A nanobody against a streptococcal MerR-family regulator

The surface this nanobody covered was largely helical, with exposed arginine and lysine side chains lying among aromatic rings, a leucine and polar residues from neighbouring loops. It belonged to a MerR-family transcriptional regulator from Streptococcus, and the sequence used may represent just one domain.

Target: MDKYTLQKHISLRIRYLRKQKKMTQWELNKKANLGINYIYNIENKNLNIKLETLEKIIIALEVAEAEFFNFLNQEADSEITKTFEQISELPISKRRKLLDAINLILETLEQ

Starting nanobody: QVQLQESGGGLVQAGGSLRLSCAASGRGFSKYDVGWYRQAPGKERELVATILNNNIPLYADSVRGRFTIARDNAKNTVYLQMNSLNPEDTAVYYCNAEYYLPRSGPSLDYWGQGTQVTVSS

This is the structural model for those sequences.
């Protein structure tokens, strides 16, 4: 994430999801009812994307907005998710103790 | 026009590794997005990894951290290093090359014949 602008990350996400859905740039462009070569320009020319246009693209890709933006939490989210699953598997009493300890640590770090 | 030939498939035990190769014939290989899709029996073909024409790799969530894609333009070849394999990775793996033609309509894409990867438990 830190190596690229948000706009670049969005263009890469569009490219990934389009390929995952087995759509060409032309097919996505047509399905999203966009002007000629809009998807090509987003993916290859770093075209600035209006929010209204991005919404049309997300709808055409048939993904929820939360799924579209999941790339924002790639590395950190994966480790946190694994840790969260481990915590969820603990007996309730141990889970409460651990969550209490975590909250205390987080309070200390805010200082 | 591009022809693609996959190699490197086979049988491996869970936890093992394999390296797939996709060799391309034809000109302009460096202009293509080249990637790997897989299809398990009874399932749809799904994207595994692709390396874009600007050398940025993209991975499916299910393989991130385990698989690495790399391109060697001098040899017109793309490699997929597959580590920590599990039985769910069992599938036919297909190489795909995609080239985008601005203002020309549909993209050009080419597919290989596929190579079988089988991961035993």

Residues are numbered sequentially along each chain, not by an antibody scheme. All structures and outcomes here were computed, so experiments might tell a different story. Each trial made one or more substitutions in the template, meaning the best design up to that point, and was compared with it.

Trial 1. D33N changed a CDR1 aspartate that formed salt bridges with the target's R15 and K19 and also lay against K19. Computed binding went down sharply, and the model found no convincing way to dock the variant. Asparagine is nearly the same shape as aspartate but is neutral, so the negative charge was probably what mattered beside these basic side chains.

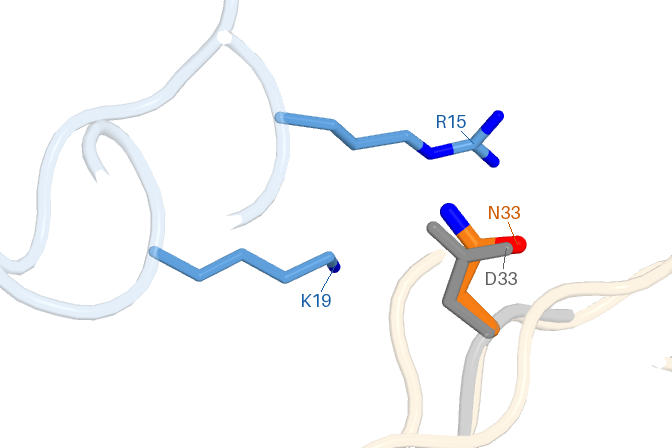
D33N laid onto the template's pose near target R15 and K19, with the old side chain in gray, the new one in orange and target residues in blue. Throughout, dashed lines are the polar contacts of just the one model drawn; the text goes by what most predictions agree on, which may be fewer bonds.

Trial 2. L58P replaced a CDR2 leucine that rested against the target's Y16. This was predicted to destabilize the complex severely, and no reliable pose emerged. Proline lacks leucine's reach and also restricts the backbone, so it may have both uncovered the aromatic ring and distorted the strand.

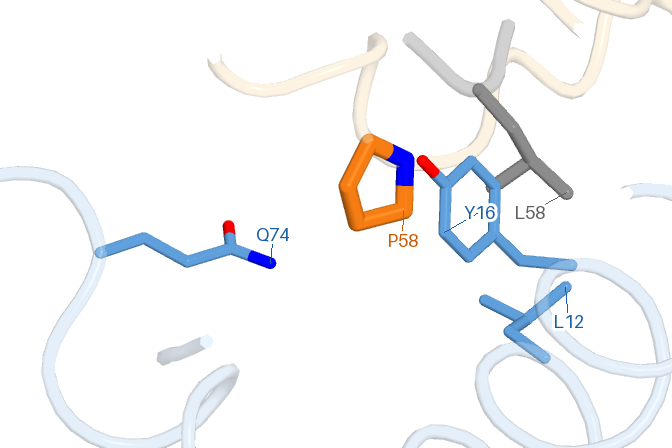
L58P laid onto the template's pose, with target L12, Y16 and Q74.

Trial 3. I56V/Y59P altered CDR2 at I56, which touched the target's Y4 and L12, and at Y59, which only grazed Y16. The variant was a poorer predicted binder. The shorter valine kept L12 but lost Y4, while the proline still brushed Y16. The nanobody's A60 and D61 picked up contacts with Y16, but its E44 lost a salt bridge to the target's K22. The interface seemed to have shifted, and either substitution could have been responsible.

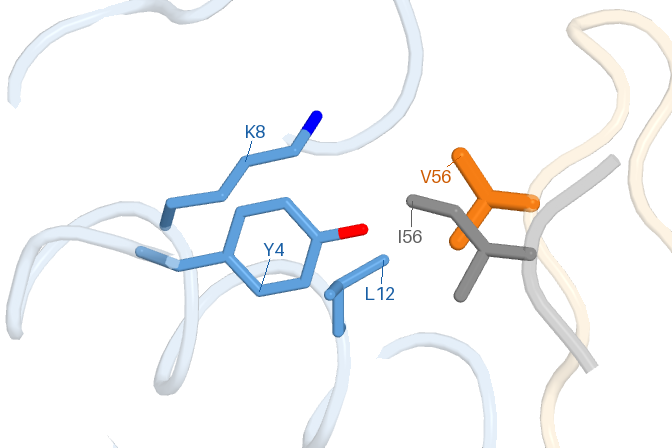
I56V with target Y4, K8 and L12.

Trial 4. P57A/Y99G changed a CDR2 proline and a CDR3 tyrosine, neither in steady contact with the target. The pair was expected to help, and the variant became the template. The new residues made no lasting contact either, so the contacts did not explain the gain. Extra backbone freedom may have let the loops settle better, particularly since position 99 lay between the contacting residues E98 and Y100.

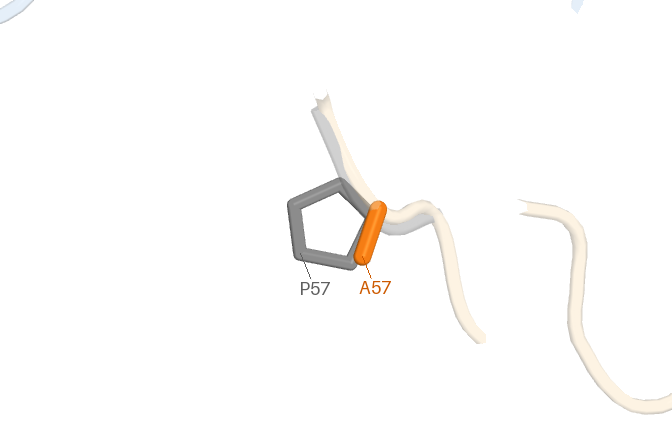
P57A, with no target residue close enough to be drawn.

Trial 5. E98K/Y100H combined substitutions in CDR3, where E98 formed salt bridges with the target's R18 and K19 and Y100 lay against its Q25 and Y40. By the model, the variant was far less likely to bind, and it could not be placed with confidence. A lysine facing arginine and lysine would turn attraction into repulsion. That made E98K the natural suspect, although the histidine's share was not separated out.

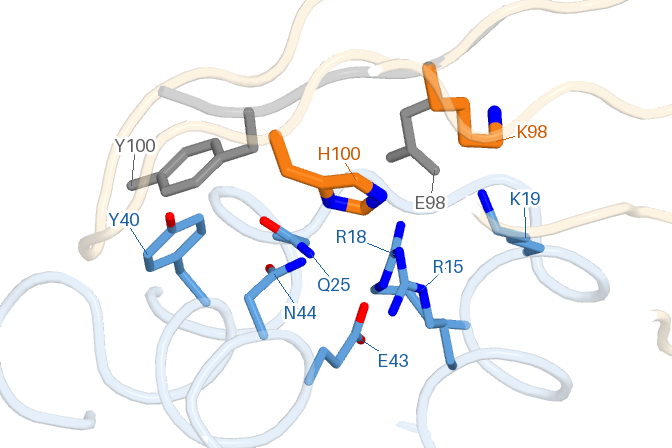
E98K/Y100H laid onto the template's pose, with target residues including R18, K19, Q25 and Y40.

Trial 6. Y100D swapped the CDR3 ring that touched the target's Q25 and Y40 for a small acid. Computed binding stayed about level, and the template was kept. Aspartate still met Y40 but no longer Q25. Either the ring contributed little in this template, or a negative charge near the basic patch made up for its loss.

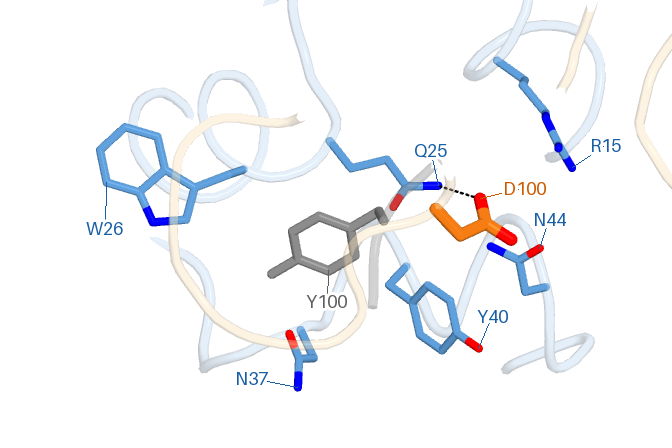
Y100D with target residues including Q25, W26, N37 and Y40.

Trial 7. L58Y/Y100W enlarged both the CDR2 leucine on the target's Y16 and the CDR3 tyrosine on its Q25 and Y40. The result was a much poorer predicted binder with no trustworthy pose. One or both rings may have been too bulky for the available space, but the pair could not show which.

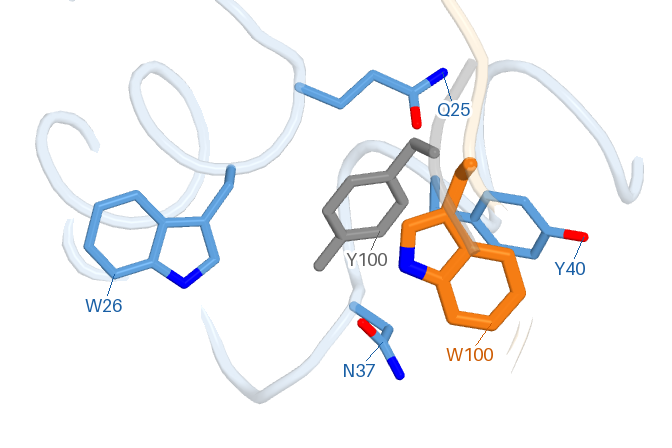
Y100W from L58Y/Y100W, laid onto the template's pose, with target Q25, W26, N37 and Y40.

Trial 8. T50S/Y100F removed a methyl group from the CDR2 threonine against the target's K19 and the hydroxyl from the tyrosine against Q25 and Y40. The pair was expected neither to help nor to hurt, and was not carried forward. Serine still touched K19, and phenylalanine kept the tyrosine's partners, suggesting that neither group was essential at this stage.

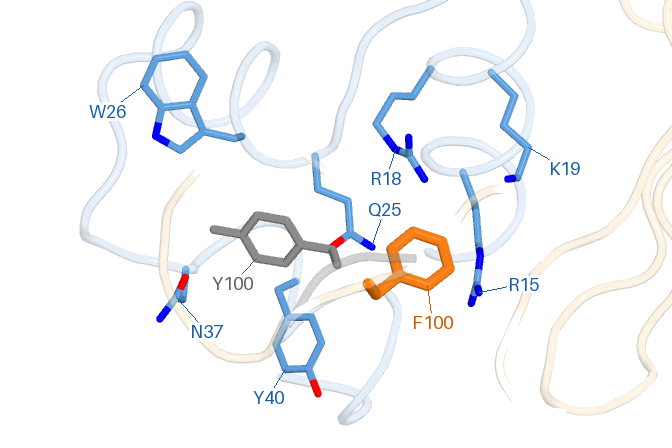
Y100F with target residues including Q25, W26, N37 and Y40.

Trial 9. D109N neutralized a CDR3 aspartate that had no steady contact with the target. The substitution was predicted to stabilize the complex, and it joined P57A/Y99G in the template. The asparagine only skimmed the target's T24, which seemed too little to account for the gain. An effect on the shape of CDR3 was one possibility. Evidently, a basic target surface did not make every acid on the nanobody useful.

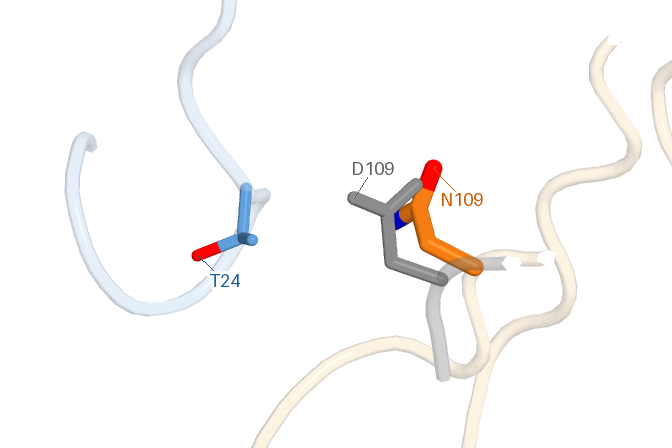
D109N with target T24.

Trial 10. N55G removed the side chain of a CDR2 asparagine that made no lasting contact with the target. Computed binding was essentially unchanged, so asparagine stayed. Glycine made no contact either, as would suit a loop position with little role in recognition.

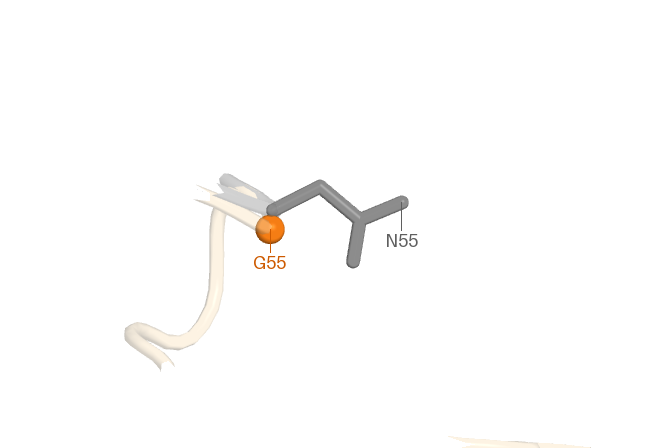
N55G, with no target residue within drawing range.

Trial 11. L52Y put an aromatic ring in place of the CDR2 leucine lying against the target's R15. It was expected to hurt badly. The tyrosine nevertheless touched L12, R15 and K19 and hydrogen-bonded to the target's backbone at L12 and Y16. The nanobody's A60 gained a backbone hydrogen bond to Y16, while its T50 lost contact with K19. The larger ring may have disturbed the fit around K19, a reminder that added contacts need not improve a design.

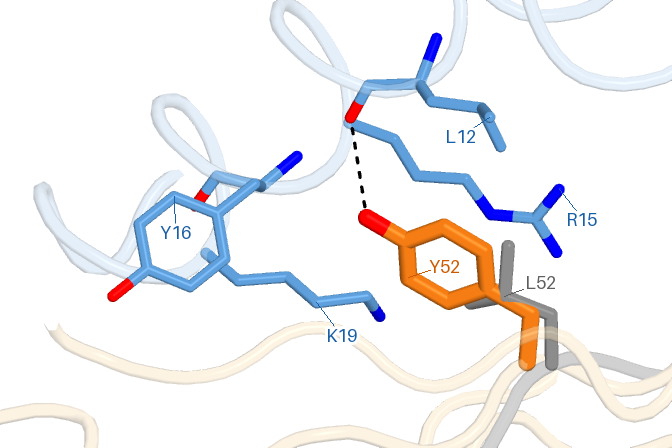
L52Y with target L12, R15, Y16 and K19.

Trial 12. L52E placed an acid at the same CDR2 position, where leucine met the target's R15. Computed binding fell steeply, leaving no dependable pose. Glutamate might seem a natural partner for arginine, but arginine also has a hydrocarbon stem against which a leucine can lie. Together with L52Y, this suggested that the site favored a compact, nonpolar side chain.

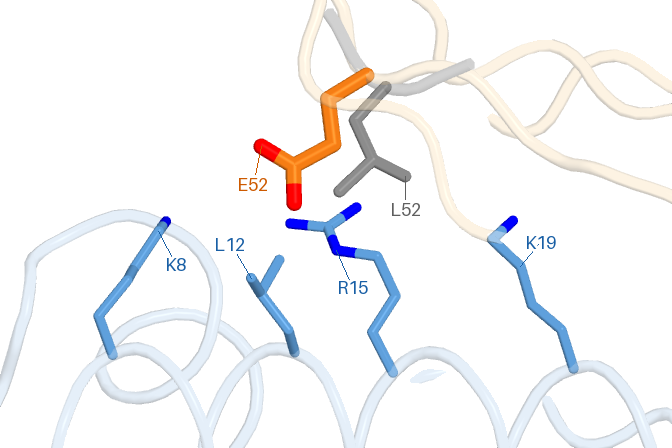
L52E with target K8, L12, R15 and K19.

Trial 13. L52H/Y100W again changed the leucine on the target's R15, along with the CDR3 tyrosine, which in this template touched Q25 and Y40 and hydrogen-bonded to R18 and K19. The model rated the variant much less likely to bind and could not dock it convincingly. A polar ring at 52 fitted the pattern of the earlier losses there. Tryptophan may have contributed too, but it had again come with a second substitution.

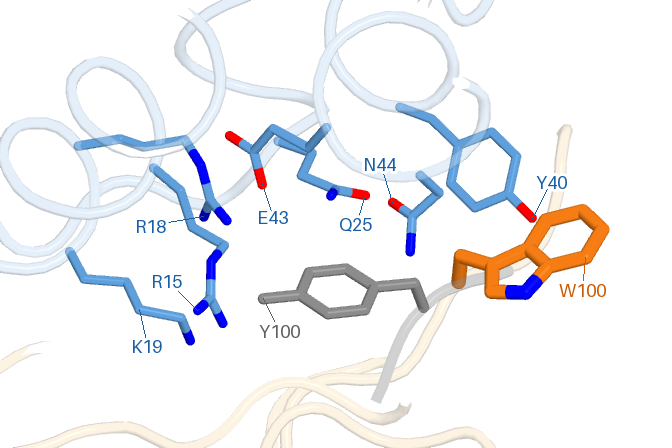
Y100W from L52H/Y100W, with target residues including R18, K19, Q25 and Y40.

Trial 14. R103N shortened a CDR3 arginine that made only glancing contact with the target's N37. The variant was about as good a predicted binder as the template and was set aside. Position 103 now hydrogen-bonded to N37 through both backbone and side chain. Such bonds at an exposed edge may gain little, because they replace bonds to water.

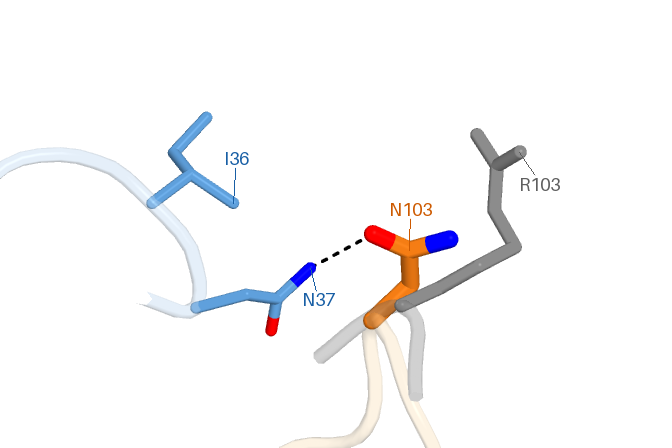
R103N with target I36 and N37.

Trial 15. E98D/P106T shortened the CDR3 acid paired with the target's R18 and K19 and replaced a proline that, in this template, had no steady target contact. Computed binding went up substantially, and both substitutions entered the template. D98 kept the salt bridges, and T106 made no steady contact. The nanobody's Y100 gave up its hydrogen bonds to R18 and K19, instead meeting the target's W26 and hydrogen-bonding to its N37. The nanobody's framework residue Y37 also came to rest on K19. A shorter acid, a freer backbone or both may have reseated CDR3.

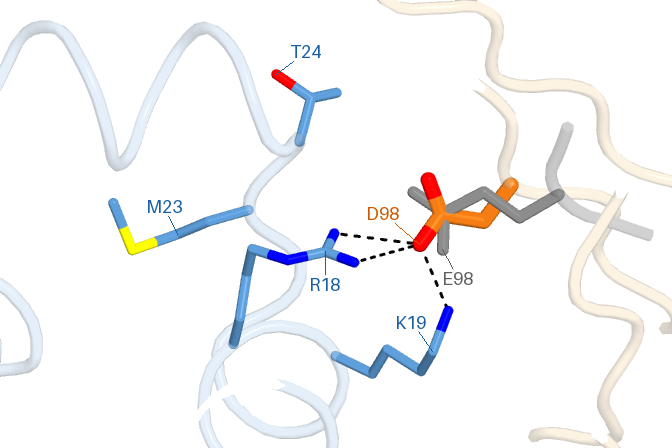
E98D with target R18, K19, M23 and T24.

Trial 16. P102V replaced a CDR3 proline that lay against the target's Y40 and made a backbone hydrogen bond to its N37. The predicted stability of the complex hardly moved, and proline was retained. Valine preserved these interactions, so a small nonpolar side chain appeared sufficient, even without proline's rigidity.

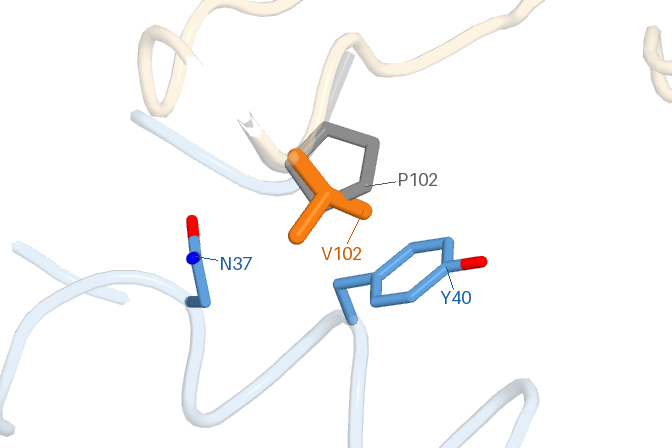
P102V with target N37 and Y40.

Trial 17. D33N/L52P changed the CDR1 aspartate, which paired with the target's R15 and K19 and now also sat near its like-charged E43, and the CDR2 leucine on R15. The combination was predicted to destabilize the complex greatly, and no credible pose was found. D33N alone had done as much in an earlier template, so the proline's own effect remained unclear. Any relief from repulsion by E43 did not rescue the variant.

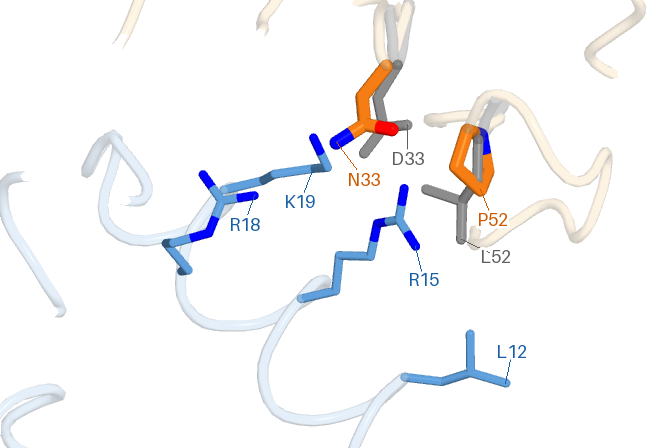
D33N/L52P laid onto the template's pose, with target L12, R15, R18 and K19.

Trial 18. D33P/Y100K replaced the same CDR1 acid beside the target's R15 and K19, together with the CDR3 tyrosine now nestled among its Q25, W26, N37 and Y40. This was a far poorer predicted binder, with no settled pose. Losing the charge at 33 could have been enough, although lysine also removed a ring and brought positive charge toward an already basic surface.

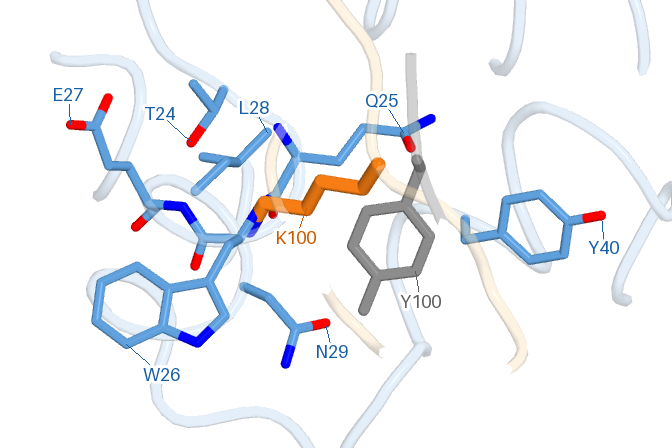
Y100K from D33P/Y100K, laid onto the template's pose, with target residues including Q25, W26 and Y40.

Trial 19. N54D added a negative charge to a CDR2 residue that just brushed the target's K8. By the model, the variant was neither more nor less likely to bind, and the template stood. The aspartate did form a salt bridge with K8, but a flexible lysine at the wet rim of an interface may offer little net reward.

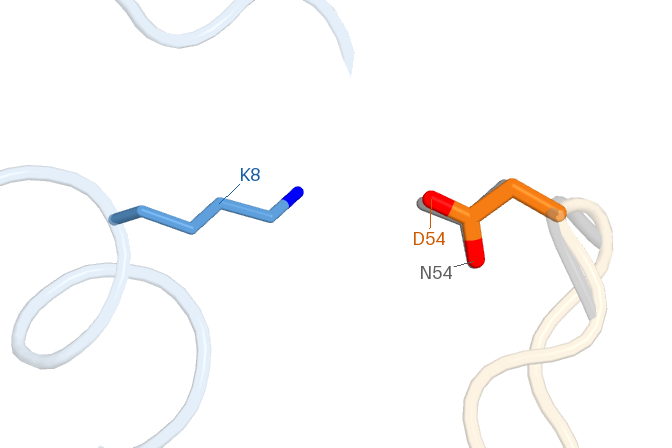
N54D with target K8.

The best design overall was the template from trial 15, carrying P57A/E98D/Y99G/P106T/D109N. It was a far better predicted binder than the starting nanobody, with a confidently modelled interface.

Final nanobody: QVQLQESGGGLVQAGGSLRLSCAASGRGFSKYDVGWYRQAPGKERELVATILNNNIALYADSVRGRFTIARDNAKNTVYLQMNSLNPEDTAVYYCNADGYLPRSGTSLNYWGQGTQVTVSS

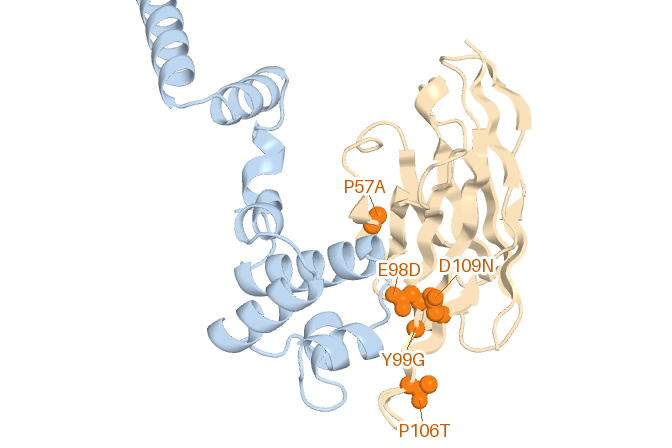
The whole final complex, with the target in pale blue, the nanobody in pale orange and the side chains that differ from the start as orange spheres.

Above all, the predictions favored acids facing the target's R15, R18 and K19: aspartate at nanobody position 33, and an acid at 98, where the best design had aspartate. Around them they favored moderately sized nonpolar side chains, with L52 on the target's R15, L58 on Y16 and I56 on L12. The nanobody's Y37, L47 and T50 also enclosed K19, while its R45 made a backbone hydrogen bond to K22 and its N53 bonded to R15.

On the CDR3 side, the nanobody's Y100 and P102 covered the target's Y40 and N37, and S107 met T24. This region was more forgiving, accepting valine at 102 and, in an earlier template, phenylalanine or aspartate at 100. The predicted gains came with substitutions mostly at positions that hardly touched the target, so loop shape probably mattered, whereas new polar contacts at 54 and 103 brought no benefit.

The predictions argued against neutralizing D33, putting tyrosine or glutamate at 52, and placing proline at 58. Lysine at 98 or 100, tyrosine at 58 and tryptophan at 100 also looked best avoided, though these were only ever tried alongside another substitution.